The surface this binder covers on PH1010, a UPF0201 protein from Pyrococcus horikoshii, is built from helices and loops. Valines, a tyrosine, a proline and a leucine offer nonpolar footholds among polar and charged side chains. The binder, a 64-residue miniprotein, meets them mainly with its first and third helices.

Target sequence: MMTMFEEVEVEAYVYPTEDIRKVKKAMLNLIPGLQFEAFDKGEYVILVGRTKDKRALQRLYELFRGQQILDTARMMLEEGYFGEEIIIKVHKQVAYVGKVNFNEDSPLGPITITIRTKEPQKLMKWLAPRTKDGVPIE

Starting binder sequence: SIEEEDQSKLVKFFDSIAEDIRKMTEEEAKAKIKEFVLKNIKEKDHDALIELGYEIAGFFKPDN

All structures and outcomes here are model predictions, and none comes from an experiment. Each trial edits the best design so far and is compared with it. Edited positions always belong to the binder.

## Trial 1: D15N

D15, in helix 1, hydrogen bonds to the target's H91 and S106 and rests against S106 and P107. Swapping it for asparagine is predicted to be advantageous, and the edit is carried forward. N15 keeps the packing and the H91 bond but trades the S106 bond for one to target N103, possibly a better placed partner.

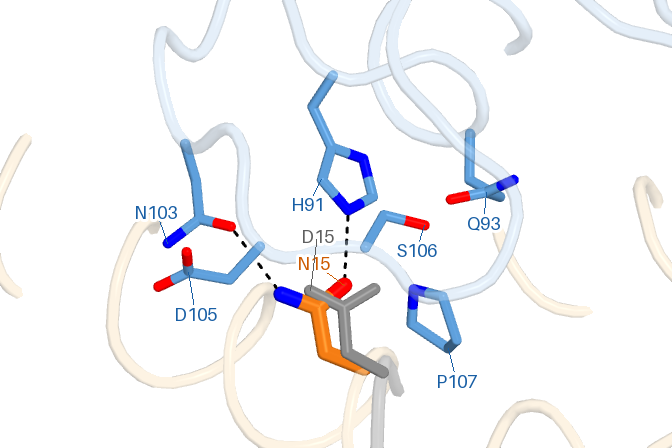
D15N, with the old side chain in gray, the new one in orange and target residues, including H91, N103 and S106, in blue. The close-ups each come from a single predicted structure, whose polar contacts are dashed; the description keeps to bonds found in a majority of the models.

## Trial 2: E4S and N15E

E4, early in helix 1, lies against target I69 and T72 and hydrogen bonds to T72, while N15 bonds to target H91 and N103. The pair is a large predicted loss and is dropped. The binder can no longer be placed reliably, so neither edit can be singled out.

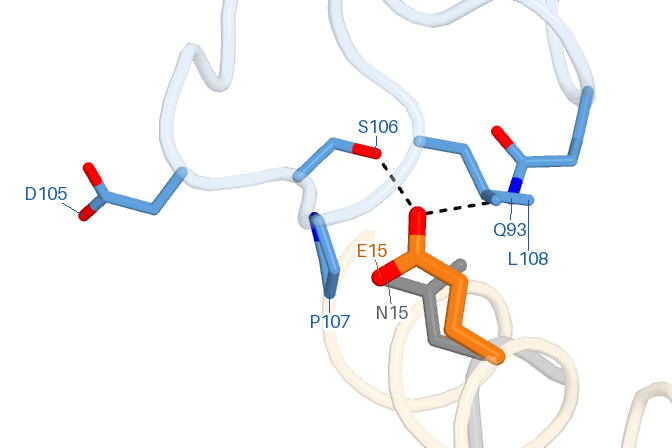
N15E near target D105, S106 and P107, with the old binder laid onto the new pose.

## Trial 3: E4Q and D20E

E4 touches target I69 and T72, whereas D20, also in helix 1, has no lasting contact. This variant is a much poorer predicted binder and is set aside. Q4 stays on I69 but bonds to target N101 instead of T72, and E20 remains out of contact. Binder S8 and V11 lose their hold on N101, suggesting that helix 1 shifts unfavorably.

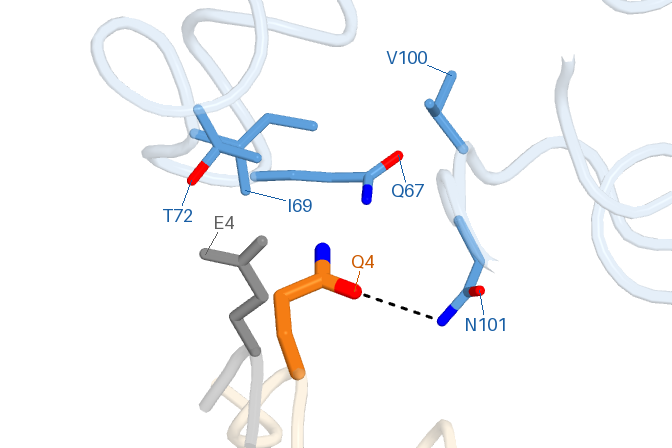
E4Q among target I69, T72 and N101.

## Trial 4: E4Q

Here the only change is to the glutamate that bonds to target T72, which becomes a neutral amide. This is expected to hurt badly, so E4 stays. No dependable binding arrangement emerges. In this version of the binder, the glutamate may be needed to steady helix 1.

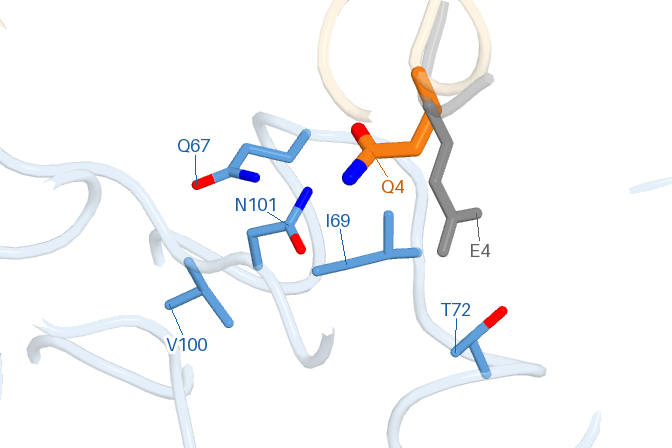
E4Q beside target Q67, I69 and T72.

## Trial 5: K12N

K12, in helix 1, only grazes target N103. Asparagine is predicted to be tolerated, with no real gain, and is not kept. N12 hydrogen bonds to N103, but such a bond may do little more than replace one with water.

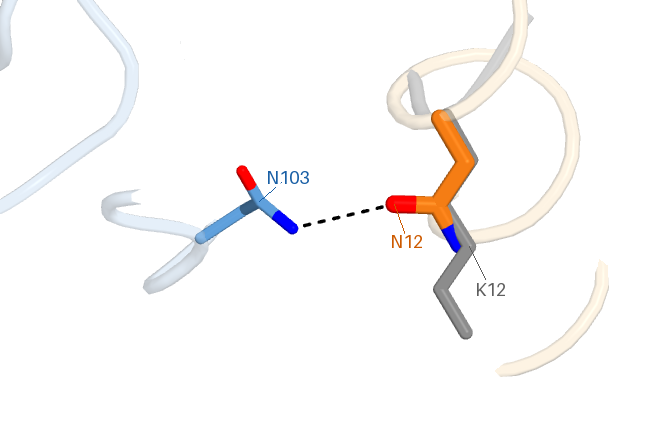
K12N next to target N103.

## Trial 6: E4H and F59W

E4 sits on target I69 and T72. F59, in helix 3, nestles among target E18, K22, V23, K92, Q93 and Y96. Together the edits are predicted to be very damaging, and both are discarded. The binder's position becomes uncertain. Tryptophan may be too bulky for the pocket, although losing E4 could be enough on its own.

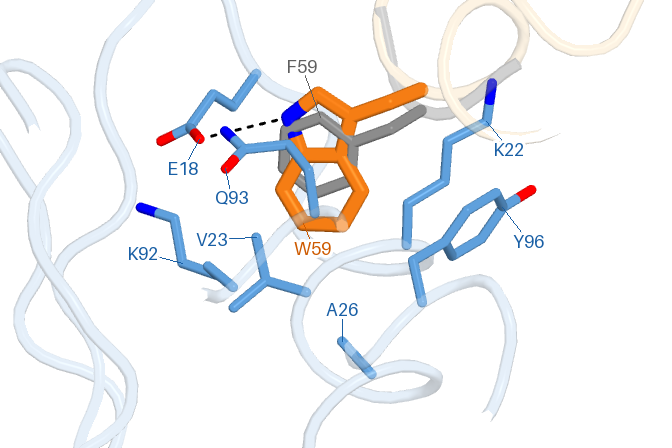
F59W among target K22, V23, K92 and Y96.

## Trial 7: F59V

This edit puts a small, branched side chain in place of the ring that lies between target K22, V23, Y96 and their neighbors. The predicted loss is large, and F59 stays. There is no trustworthy pose to inspect, but valine probably falls short of the nonpolar surfaces that phenylalanine reaches, including the lysines' carbon chains.

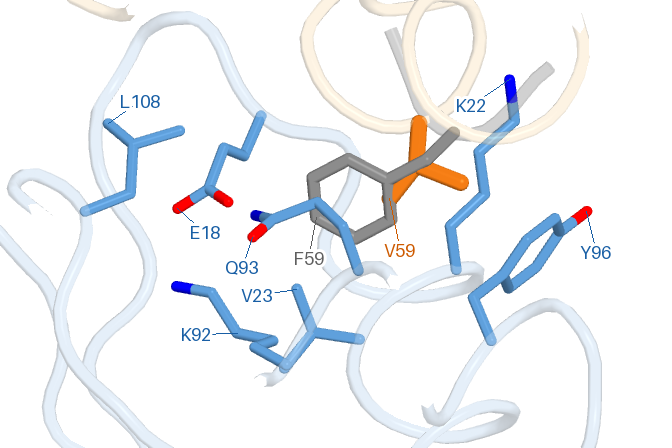
F59V with target K22, V23, Q93 and Y96.

## Trial 8: Q7F and S8N

Both helix 1 residues hydrogen bond to target N101, and Q7 also leans on it. The result is a far better predicted binder, and both edits are carried forward. F7 lies against target V94, K99 and N101, while N8 maintains a bond to N101. Covering nonpolar surface while keeping a polar partner for N101 plausibly explains the gain, though the credit belongs to the pair.

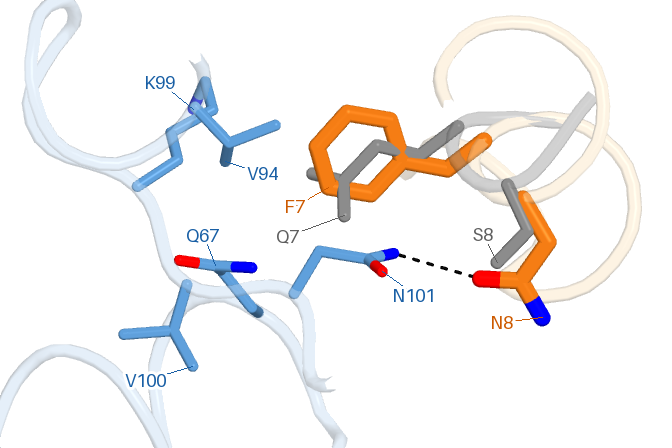
Q7F and S8N beside target V94, K99 and N101.

## Trial 9: E4Q and K12S

E4 now rests on target I69 and still bonds to T72, and K12 skims target N103. The prediction is essentially unchanged, and neither edit is adopted. Q4 only brushes target I69 and N101, and S12 stays at the fringe of N103. With F7 and N8 present, helix 1 may no longer depend on the T72 bond.

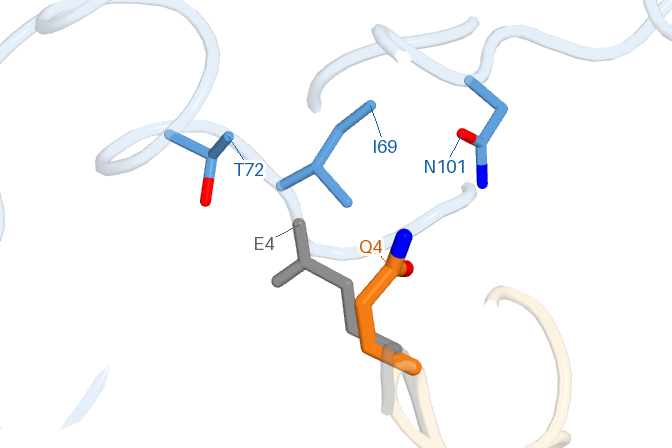
E4Q near target I69, T72 and N101.

## Trial 10: E4Q

The same glutamate, with its contacts to target I69 and T72, is now edited alone. The change is predicted to be tolerated, leaving the best design so far as it is. Q4 makes only glancing contact with target Q67, I69 and N101. This very edit is a large predicted loss in trial 4, so its cost depends on context, probably on the support from positions 7 and 8.

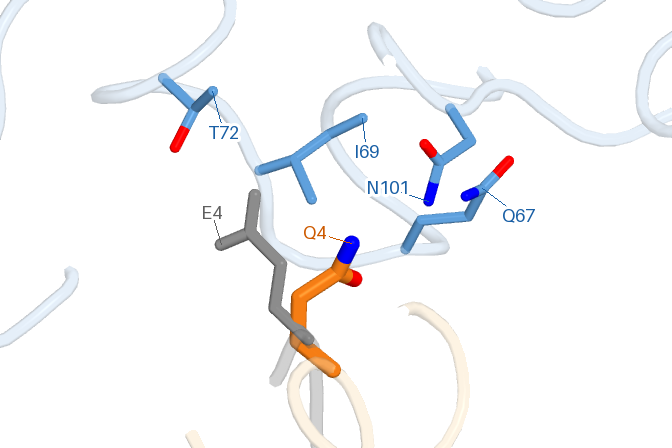
E4Q with target Q67, I69, T72 and N101.

## Trial 11: F7E and F59L

F7 covers target V94, K99 and N101, and F59 occupies the pocket by target V23 and Y96. Replacing both rings is expected to hurt severely, and the variant is dropped. It has no reliable pose. A charge on a nonpolar patch and an underfilled pocket are both plausible causes, and this trial cannot separate them.

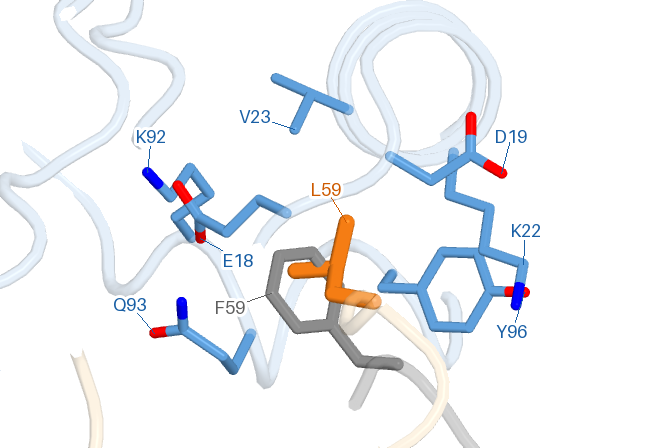
F59L among target K22, V23, K92 and Y96.

## Trial 12: F60Q and K61I

F60, at the end of helix 3, touches target Q93. K61, in the following loop, has a backbone hydrogen bond with target K22. A large predicted loss follows, so neither edit is kept. Q60 still meets Q93, but I61 has no stable contact. Either the missing ring or the missing backbone bond could loosen this end of the interface.

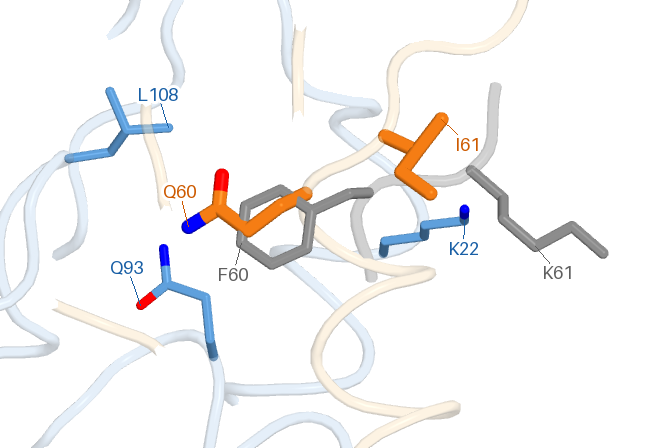
F60Q and K61I near target K22, Q93 and L108.

## Trial 13: F7W and A18L

F7 lies on target V94, K99 and N101, while A18, further along helix 1, meets target P107 and L108. Enlarging both is predicted to be highly damaging, and the pair is rejected. L18 keeps the same partners, but W7 loses N101. Binder V11 also parts from target N101 and N103, and binder N15 loses its bond to target H91. Extra bulk at either site may prop the helix away.

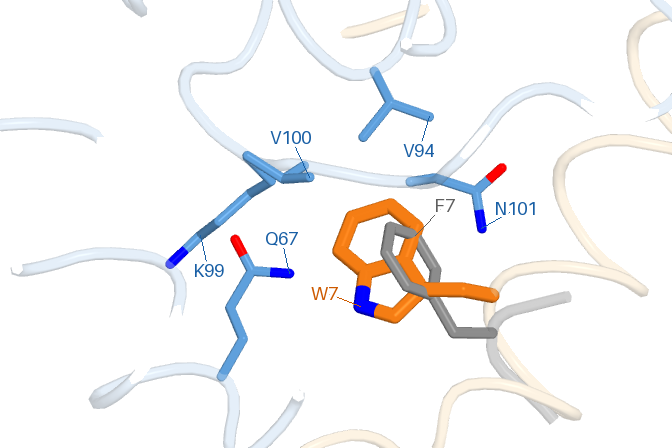
F7W beside target V94, K99 and N101.

## Trial 14: E19L

Binder E19, in helix 1, rests against target P107. Leucine brings a slight predicted gain and is carried forward. L19 reaches both P107 and L108 in this model, and a nonpolar side chain probably suits that stretch of target loop better than a charged one.

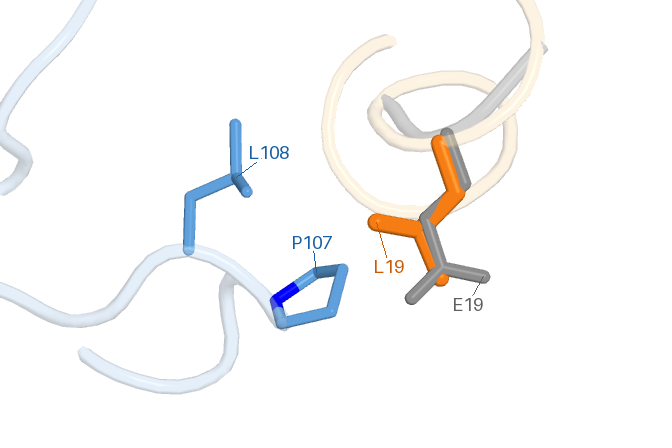
E19L next to target P107 and L108.

## Trial 15: E4Q and K61F

E4 contacts target I69 and T72, and K61 holds target K22 through a backbone bond. The combination is expected to help, and both edits join the best design so far. Q4 just skirts target I69 and N101, and F61 preserves the backbone bond. Binder D63 no longer sits close to target D19, which may ease repulsion between their negative charges. The neutral result for E4Q in trial 10 hints at a role for K61F, but that edit is not tested alone.

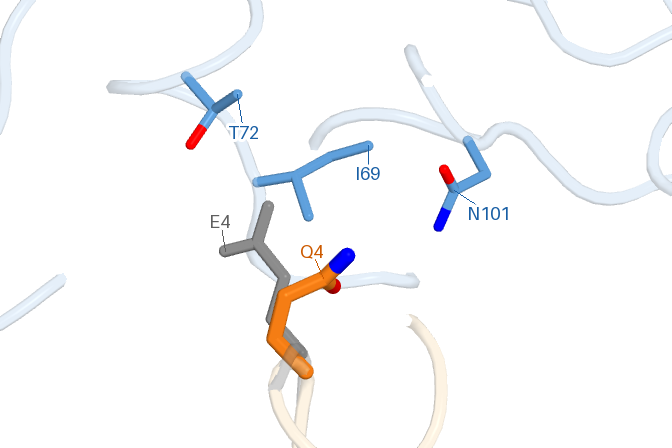
E4Q alongside target I69, T72 and N101.

## Trial 16: N15D

N15 hydrogen bonds to target H91 and N103 and touches S106. Returning to aspartate makes little predicted difference, so N15 stays. D15 makes the same contacts, including the N103 bond that it lacks in the starting design. The bonding pattern may therefore matter more than the charge.

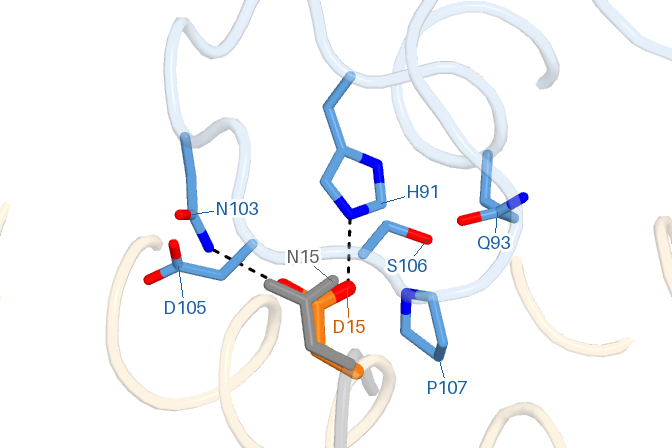
N15D among target H91, N103 and S106.

## Trial 17: R22Q and P62W

Binder R22, in helix 1, lightly touches target T17, and P62, in the final loop, grazes target K22. The pair is predicted to be tolerated without benefit and is not adopted. Q22 bonds to T17, while W62 bonds to the T17 backbone and lies against target E18 and D19. Meanwhile, binder D63 moves its salt bridge from target K22 to R21 and nears the like-charged D19, which may offset the added contacts.

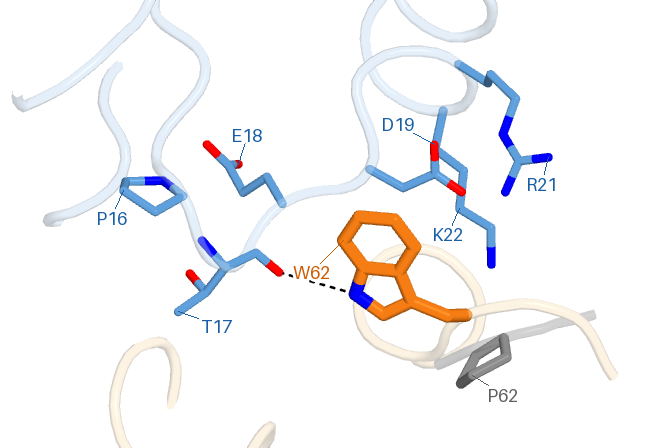
P62W near target T17, E18, D19 and K22.

## What this target wants

The best design overall comes from trial 15. It carries E4Q, Q7F, S8N, D15N, E19L and K61F, and is a far better predicted binder than the start, with a confidently modelled interface.

Final binder sequence: SIEQEDFNKLVKFFNSIALDIRKMTEEEAKAKIKEFVLKNIKEKDHDALIELGYEIAGFFFPDN

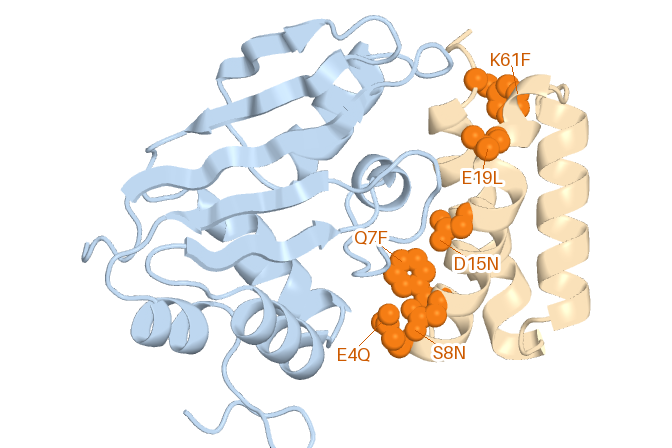
The final complex, with the target in pale blue, the binder in pale orange and side chains that differ from the start as orange spheres.

Along helix 1, the predictions favor phenylalanine at position 7 over target V94 and K99, together with asparagine at 8 bonding to target N101. Binder V11 lies against target H91, N101 and N103. Position 15 suits a short polar side chain that bonds to H91 and N103, and alanine at 18 and leucine at 19 offer nonpolar contact to the target loop around P107.

In helix 3, the favored design rests L52, E55 and I56 on target V97, seats F59 in the pocket by target V23 and Y96, and lays F60 on target Q93 and L108. Backbone bonds at binder G58 and F61 and a salt bridge from D63 hold target K22.

The predictions argue against replacing F59, since every variant that does so fares much worse, although only valine is tested alone. They also disfavor enlarging positions 7 and 18 together, and combining F60Q with K61I. Glutamate at position 4 appears dispensable only once F7 and N8 are in place.